Student: The target is the inhibitor of sigma-G Gin, from Bacillota, and the binder is an antibody Fv with a VH and a VL chain. Residues are numbered sequentially along each chain.
Target sequence: MNIMCVSCCKENLSKDEIGVNKKLLGESVLEYYCINCLAEYLEVSVEDLEDKIEEFKEQGCTLFD
Starting VH and VL, the first reference: VH: QVQLVQSGAEVKKPGSSVKVSCKASGGTSRVLLSSWVRQAPGQGLEWMGWIRPKNGKTNYAQKFQGRVIITADESSNTAYMELNSLKSEDTAVYYCAKLLMTTIVEDDDVTQEYSHIWGQGTMVTVSS VL: DIVLTQTPLSLPVSLGDQASISCRSSQSLLDSDGNTYLHWYLQKPGQSPKLLIYKVSNLDSGVPDRFSGSGSGTDFTLKISRVEAEDLGVYFCSQWEAQGPETFGAGTKLELK

Predicted starting complex, target first:
């Protein structure tokens, strides 16, 4: 299934990208940002988001790969 | 059904400007990209530029750089194209086209469908 | 800049004929994401262009299955297995990916003999 970034139209967002959108913006969100656009939207670095993704994976969250 | 409705035909003098609007209506789709393309009488399609409404980023064809301004109002799903310093060779039908995203929720699943649709066109005639 | 070259520029047909339209790109349209952003539009007389086929071979919603698209890299083809009167008009190939410039071929006029 093709999920595009709502901001930049990057196609085929990864499960991790979708997952971090759900964890940080709400699990019921219907529009997703790619990791770069999410970082810009939240005013954090991409590295910060990647660290959060690894944190969620270590917690066993099934929203991630 | 989502439709793109453009503002009406215009007759302009050389040296003036024109601003054409394009609104998406009739649905819940999100506009991801709004493009402007013109077609001179009897000619092919010529891309002018696009805007991404969510972040305001634009991309203009080199031929129109400095003369075209594309803007968008995300909340109204309306894009605008302004062409300045009009010349007779700018006489054309001006089309908007939009990449639309429709979100479909099925049980716990979210899916997205995309479409690319065009407005009806706006005739701009530039004559002295 | 990408250039799209369509052949033929005019394609006279009889109803019921097969039709084939070629679009050649000056450079590969295969993107790093694995997609090929080559699309086909039909502009019927007096109407705006309408999307027929996106990403080489995917039919837009409501497009009859007598239309098909194929190709890769730089060479692309639109085929109509049995031309109907509603298919007459000008066919454009286009490249765009929402990240860069958009380009159109010059068009192929499908018209009755």
């Amino acid at each position: 299934m093709n999920i595009m970034c709502v901001s930049c139209c990057k196609e085929n967002l990864s499960k991790d990208e979708i997952g971090v959108n759900k964890k940080l913006l709400g699990e019921s969100v219907l529009e997703y940002y790619c990791i770069n656009c999410l970082a810009e939207y939240l005013e954090v670095s991409v590295e910060d988001l990647e660290d959060k993704i690894e944190e969620f994976k270590e917690q066993g969250c099934t929203l991630f790969d | 059904q989502v439709q793109l409705v453009q503002s009406g035909a215009e007759v302009k003098k050389p040296g003036s400007s024109v601003k054409v609007s394009c609104k998406a209506s009739g649905g819940t789709s999100r506009v991801l990209l709004s493009s402007w393309v013109r077609q001179a009488p009897g000619q092919g399609l010529e891309w002018m530029g696009w805007i991404r409404p969510k972040n305001g980023k634009t991309n203009y064809a080199q031929k129109f750089q400095g003369r075209v301004i594309i803007t968008a109002d995300e909340s109204s799903n309306t894009a605008y194209m302004e062409l300045n310093s009009l010349k007779s060779e700018d006489t054309a039908v001006y089309y908007c086209a939009k990449l639309l995203m429709t979100t479909i929720v099925e049980d716990d699943d979210v899916t997205q469908e995309y479409s690319h649709i065009w407005g009806q066109g706006t005739m701009v005639t530039v004559s002295s | 800049d990408i250039v799209l070259t369509q052949t033929p520029l005019s394609l006279p047909v009889s109803l019921g004929d097969q039709a084939s339209i070629s679009c050649r790109s000056s450079q590969s349209l295969l993107d790093s994401d694995g997609n090929t952003y080559l699309h086909w539009y039909l502009q019927k007389p007096g109407q705006s262009p309408k999307l027929l086929i996106y990403k080489v071979s995917n039919l837009d919603s409501g497009v009859p299955d007598r239309f098909s698209g194929s190709g890769s890299g730089t060479d692309f083809t639109l085929k109509i297995s049995r031309v109907e009167a509603e298919d007459l008009g000008v066919y454009f190939c286009s490249q765009w990916e929402a990240q860069g410039p958009e380009t159109f071929g010059a068009g192929t006029k499908l018209e009755l003999k």
The structures here are computed rather than measured, and so is every binding effect described: each is a prediction.

Student: The first variant makes two swaps in CDR-H3, VH V110->I and VH Y114->M. How does it fare against the reference?

Tutor: It ranks about level, so the reference stays as it was. In the reference, VH V110 rests against the target's L30, and the larger I110 also reaches the target's Y32. VH Y114 lies on the target's M4 and hydrogen-bonds to the backbone of N2 and M4. M114 keeps the contact with M4 but has no such hydrogen bonds. Nearby, VH Q112 moves its hydrogen bond from the backbone of L30 to that of M4. Perhaps the extra greasy contact offsets the lost polar ones, but the two swaps can't be separated.

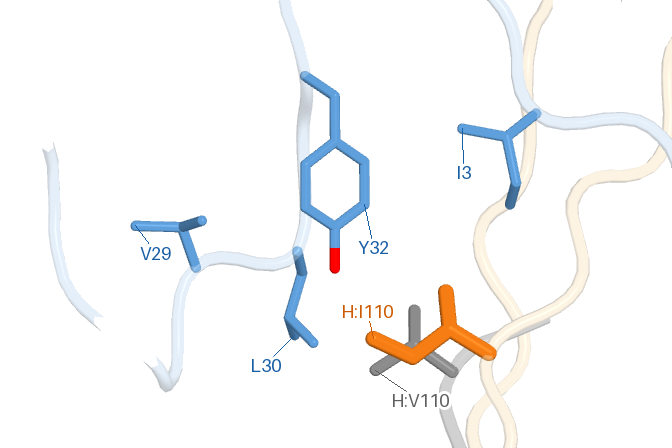
Close-up of VH V110->I near the target's I3, V29, L30 and Y32, with the old side chain in gray, the new one in orange and the target's residues in blue. Dashes in these pictures mark polar contacts in a single prediction; the text goes by what most predictions agree on, which may be fewer bonds.

Student: What if VH V110 becomes serine instead, V110->S, with nothing else changed?

Tutor: That is level too, and the reference stands. Valine's contact with the target's L30 shrinks to a faint touch on L30 and Y32, while VH L32 in CDR-H1 picks up the target's M4. Serine is smaller and more polar, so a weaker greasy contact is expected. Since the ranking hardly moves, valine's contact probably contributes little here.

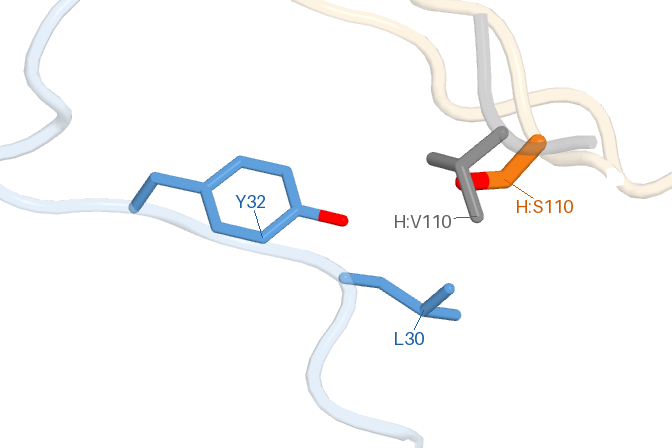
Close-up of VH V110->S beside the target's L30 and Y32.

Student: Next is a single swap in CDR-H2, VH K54->R. Both residues are positively charged, so does it matter?

Tutor: It does: the variant ranks better and becomes the reference. K54 lies along the target's V6, S7 and Y33. R54 keeps V6 and S7, forms a salt bridge with the target's E31 and hydrogen-bonds to Y33. Arginine's larger charged group can make several polar contacts at once, which is the likely reason for the predicted gain. As nothing else was swapped, the credit belongs to this position.

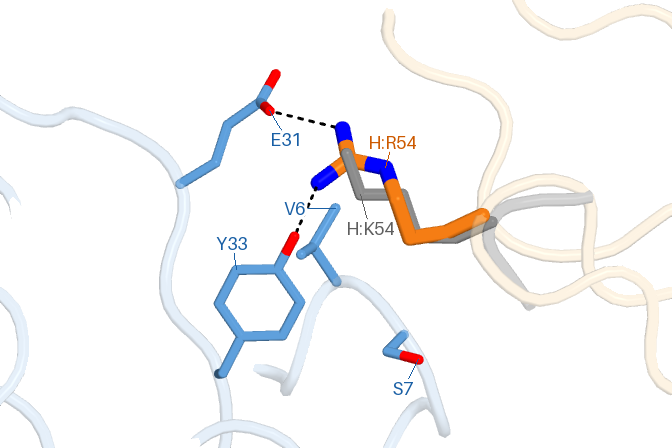
Close-up of VH K54->R with the target's V6, S7, E31 and Y33.

Student: With R54 in place, two neighbours in CDR-H2 change together: VH R52->M and VH P53->V. What happens?

Tutor: This variant ranks better as well, and it is the new reference. R52 sat against the target's C8, and M52 does the same without a charge. Neither P53 nor V53 has a lasting contact with the target. Around them, VH L33 now meets the target's C9 and VH L99 meets M4, while VH Y114 gives up its hydrogen bond to the backbone of N2. An uncharged, flexible side chain may suit C8 better than arginine does, though V53 could have a share in the result.

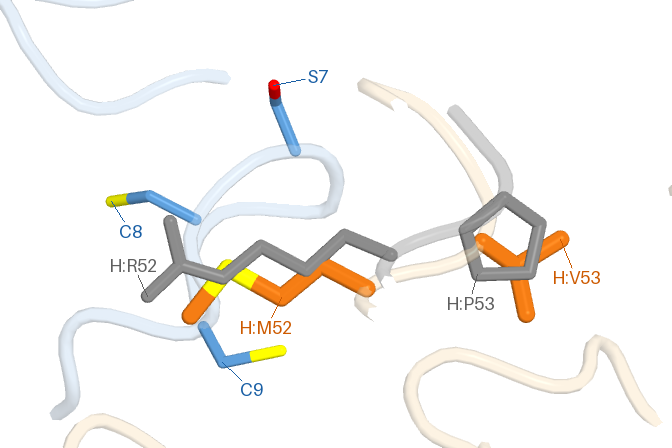
Close-up of VH R52->M and VH P53->V by the target's S7, C8 and C9.

Student: Now three VH swaps: R30->E and L32->I in CDR-H1, and N55->S in CDR-H2. Where does that leave the binder?

Tutor: It ranks far worse, so the reference is kept. There, R30 forms a salt bridge with the target's E31, L32 rests on M4 and V6, and N55 hydrogen-bonds to S7, both side chain and backbone. For the variant, the model finds no placement reliable enough to read new contacts from. R30->E would set a negative charge near the negative E31, a plausible source of trouble, but the swaps were made together and the blame can't be assigned.

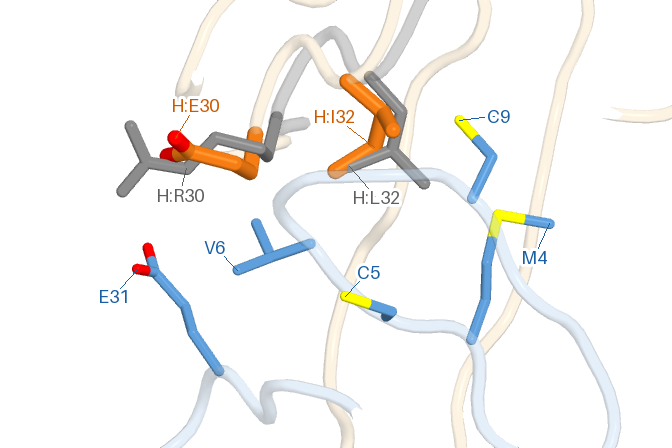
Close-up of VH L32->I and VH R30->E around the target's M4, C5, V6, C9 and E31.

Student: What about two greasy-for-greasy swaps, VH L33->I in CDR-H1 and VH L99->F in CDR-H3?

Tutor: The ranking barely moves, and the reference remains. I33 still touches the target's C9, as L33 did, and F99 still covers M4, as L99 did. VH T103 gains a hydrogen bond to the backbone of L30, and VH Y114 regains one to the backbone of N2. Both positions stay nonpolar, which probably explains why so little changes.

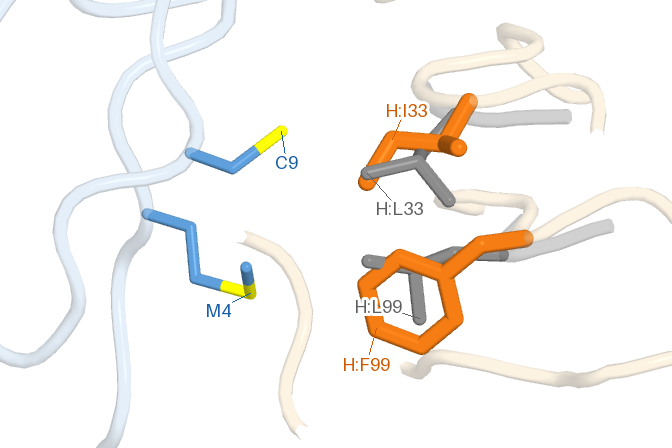
Close-up of VH L33->I and VH L99->F facing the target's M4 and C9.

Student: The next variant puts arginine back with VH M52->R, and adds VH Y114->V, VL L30->V and VL N35->D. How does it compare?

Tutor: Worse, so M52 and the rest of the reference stay. R52 touches the target's C8, just as M52 did. V114 keeps M4 but lacks the tyrosine's hydrogen bond to the M4 backbone. In CDR-L1, VL position 30 has no lasting target contact either way, while D35 brings a negative charge close to the target's E11, where N35 only grazed N12. Like charges repel, so D35 may be part of the problem, but four swaps together leave that open.

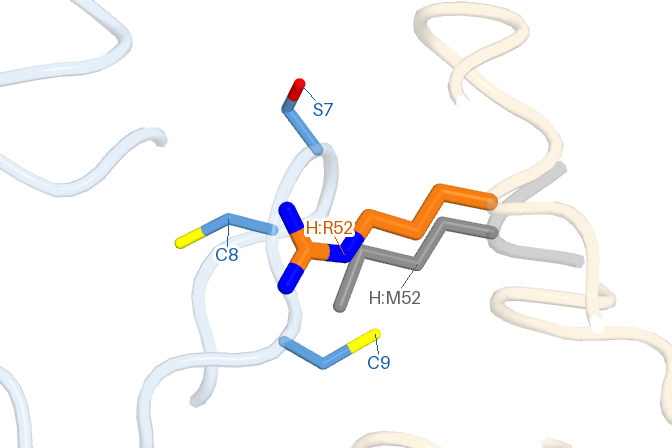
Close-up of VH M52->R against the target's S7, C8 and C9.

Student: CDR-H1 again: VH R30->N and VH L32->V, together with VH L99->Q in CDR-H3. Does this set hold up?

Tutor: No, it ranks far worse and is dropped. N30 swaps the salt bridge with the target's E31 for a hydrogen bond. V32 keeps M4 but trades V6 for C9. Q99 only brushes M4, where L99 had a firm contact. VH V110 also shifts from the target's L30 to Y32, and Q112 from the backbone of L30 to that of M4. A polar glutamine is a poor match for the greasy M4, which may account for part of the drop.

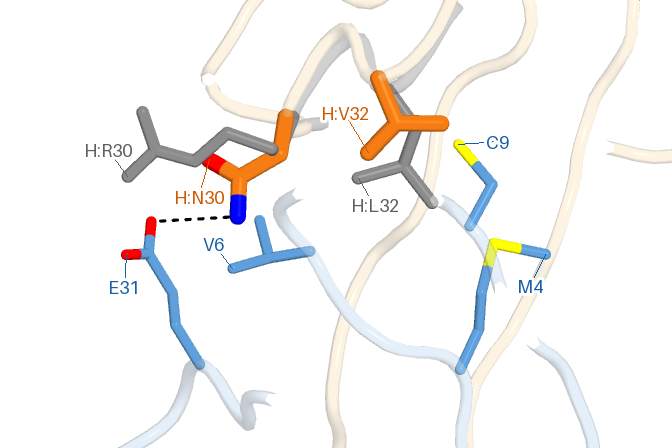
Close-up of VH L32->V and VH R30->N near the target's M4, V6, C9 and E31.

Student: And VH L33->Y with VH L99->A, plus VL N35->D once more?

Tutor: Far worse again, with no change to the reference. The modelled binder settles differently on the target. Y33 loses C9, A99 loses M4, and D35 has no lasting contact. VH N55 also loses its hydrogen bond to the S7 side chain, and VL Q99 its bond to the backbone of C8. Tyrosine is bulkier than leucine and alanine much smaller, so a poor fit at either place could be behind this.

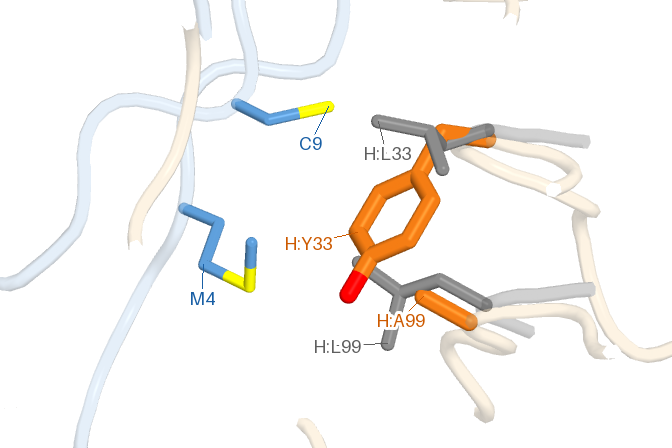
Close-up of VH L33->Y and VH L99->A with the target's M4 and C9.

Student: One swap per chain now: VH Y114->H in CDR-H3 and VL K55->E in CDR-L2. What is predicted?

Tutor: A far worse ranking, so both original residues stay. In the reference, Y114 lies on the target's M4 and hydrogen-bonds to its backbone, while VL K55 forms a salt bridge with E11. The variant has no dependable modelled placement, so its own contacts can't be described. K55->E turns an attraction to E11 into a likely repulsion, but the histidine could be at fault as well.

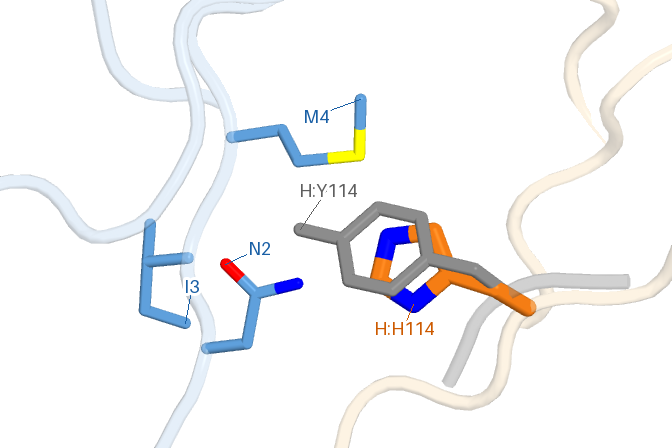
Close-up of VH Y114->H, laid onto the earlier design's pose, beside the target's N2, I3 and M4.

Student: Here CDR-H2 is rebuilt with VH M52->S, V53->R and R54->Y, and VL N35->D comes along. Is it an improvement?

Tutor: It ranks far worse, and the reference holds. The model again gives no trustworthy position for the variant. What is at stake is clear from the reference: M52 against the target's C8, and R54 touching V6 and S7, bridging to E31 and hydrogen-bonding to Y33. Neither serine nor tyrosine carries the positive charge or the greasy length being replaced, a possible reason for the fall.

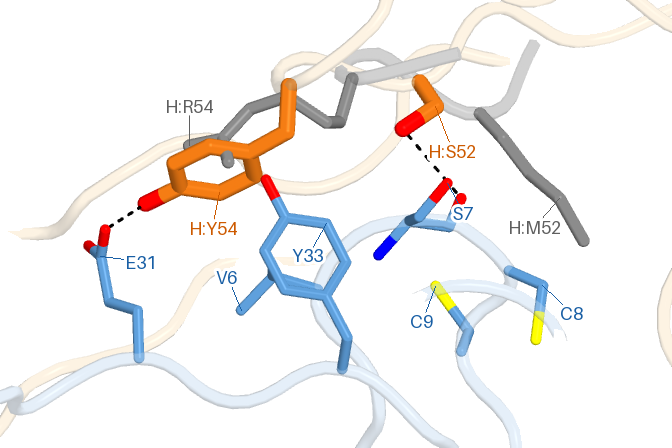
Close-up of VH R54->Y and VH M52->S around the target's V6, S7, C8, C9, E31 and Y33.

Student: Next, VH R30->T in CDR-H1, VH D109->E in CDR-H3 and VL D33->N in CDR-L1. How does that set do?

Tutor: It ranks better and becomes the reference. T30 replaces the salt bridge to the target's E31 with a hydrogen bond. Positions VH 109 and VL 33 have no lasting target contact before or after. Elsewhere, M52 adds C9, T103 bonds to the backbone of L30 and Y114 to that of N2, but L33 leaves C9, V110 leaves L30 and VL K55 loses its salt bridge with E11. Contacts come and go, and they don't explain the gain.

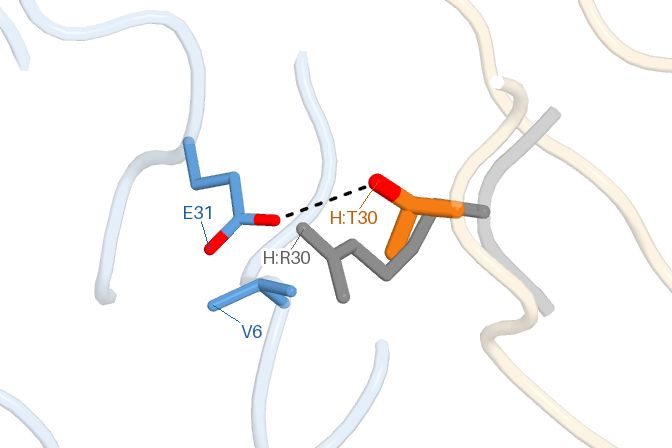
Close-up of VH R30->T by the target's V6 and E31.

Student: On that reference come VH E109->V, V110->S and Y114->V, all in CDR-H3, with VL A98->P in CDR-L3. What then?

Tutor: Better once more, and this is the new reference. V109 grazes the target's M1, where E109 had nothing lasting. S110 stays against Y32 and now hydrogen-bonds to both Y32 and K22. V114 keeps M4 but gives up the tyrosine's hydrogen bonds to the backbone of N2 and M4. VL P98 rests firmly on M4, which A98 only grazed. In addition, T103 reaches Y32, the backbone of D108 hydrogen-bonds to K22, and VL K55 recovers its salt bridge with E11. Removing a negative charge at 109 while adding polar contacts at 110 may help, but no single swap can claim the gain. S110 alone made no difference in the earlier setting.

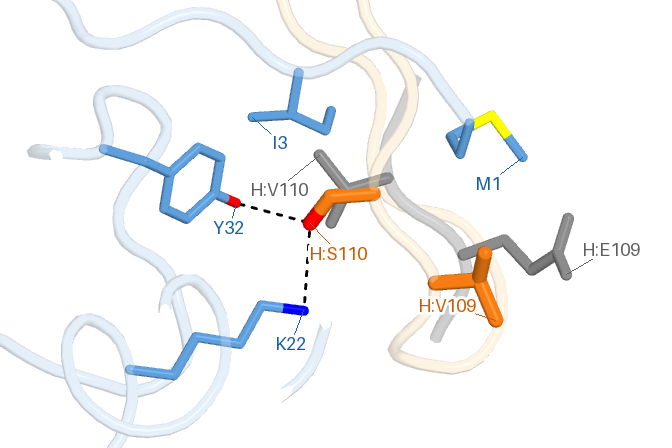
Close-up of VH V110->S and VH E109->V near the target's M1, I3, K22 and Y32.

Student: What do VH M52->L, R54->S and S110->N do together?

Tutor: They make it rank far worse, so all three are discarded. No reliable modelled placement emerges. In the reference, M52 touches the target's C8 and C9, R54 holds E31 and Y33, and S110 bonds to K22 and Y32. Serine at 54 is short and uncharged and can't form the salt bridge with E31, a likely weakness, though the other swaps may matter too.

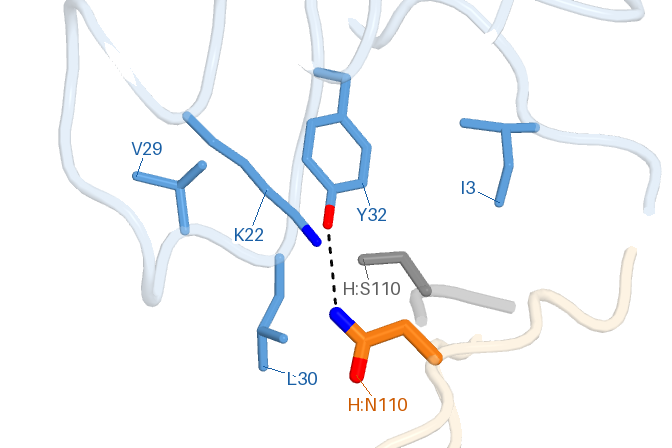
Close-up of VH S110->N with the target's I3, K22, V29, L30 and Y32.

Student: Last, VH R54->Y by itself. Can an aromatic side chain replace the arginine?

Tutor: Not without a cost: it ranks worse, and R54 stays. Y54 still lies on the target's V6 and S7, and it touches and hydrogen-bonds to E31. The salt bridge with E31 and the hydrogen bond to Y33 are gone. Tyrosine has no positive charge to offer E31, the probable reason, and here no other swap clouds the picture.

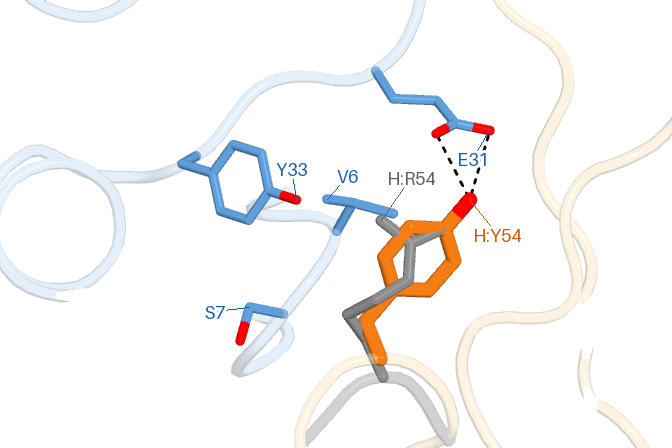
Close-up of VH R54->Y facing the target's V6, S7, E31 and Y33.

Student: So which design is the overall best?

Tutor: The one with V109, S110 and V114 in VH and P98 in VL, which also carries T30, M52, V53 and R54 in VH and N33 in VL. It ranks far better than the start.
Final VH and VL: VH: QVQLVQSGAEVKKPGSSVKVSCKASGGTSTVLLSSWVRQAPGQGLEWMGWIMVRNGKTNYAQKFQGRVIITADESSNTAYMELNSLKSEDTAVYYCAKLLMTTIVEDDVSTQEVSHIWGQGTMVTVSS VL: DIVLTQTPLSLPVSLGDQASISCRSSQSLLDSNGNTYLHWYLQKPGQSPKLLIYKVSNLDSGVPDRFSGSGSGTDFTLKISRVEAEDLGVYFCSQWEPQGPETFGAGTKLELK

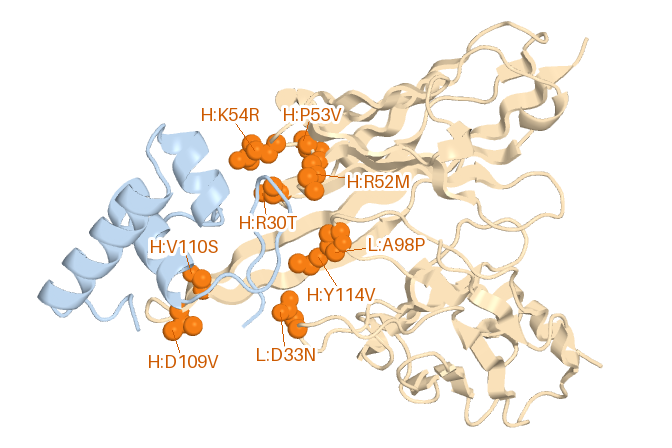
The whole final complex, with the target in pale blue, the binder in pale orange and the side chains that differ from the start as orange spheres.

Student: What does this target want from a binder, then?

Tutor: The clearest lesson is at VH 54, beside the target's E31. The predictions favor arginine there: it ranks above lysine and above tyrosine, each tested alone.

The other lessons are less certain, because swaps came together. Facing the target's M4, C8 and C9, the predictions favor nonpolar side chains at VH 32, 33, 52 and 99. At 33 and 99, isoleucine and phenylalanine do as well as leucine, while sets with tyrosine at 33, or with alanine or glutamine at 99, fall far behind. At 52, methionine is in the sets that gain, and arginine, serine and leucine are in sets that lose.

VH 30 can hydrogen-bond to E31 through threonine, but glutamate and asparagine there appear only in failing sets. VH 110 tolerates valine, isoleucine or serine, and serine can reach the target's K22 and Y32. VH 114 should keep touching M4. Valine there appears in both a losing and a winning set, so the tyrosine's hydrogen bonds don't look essential.

On the VL side, lysine at 55 can pair with the target's E11. Avoid adding negative charge near E11 or E31: the sets that do so, with glutamate at VL 55, aspartate at VL 35 or glutamate at VH 30, all rank worse, though never as lone swaps.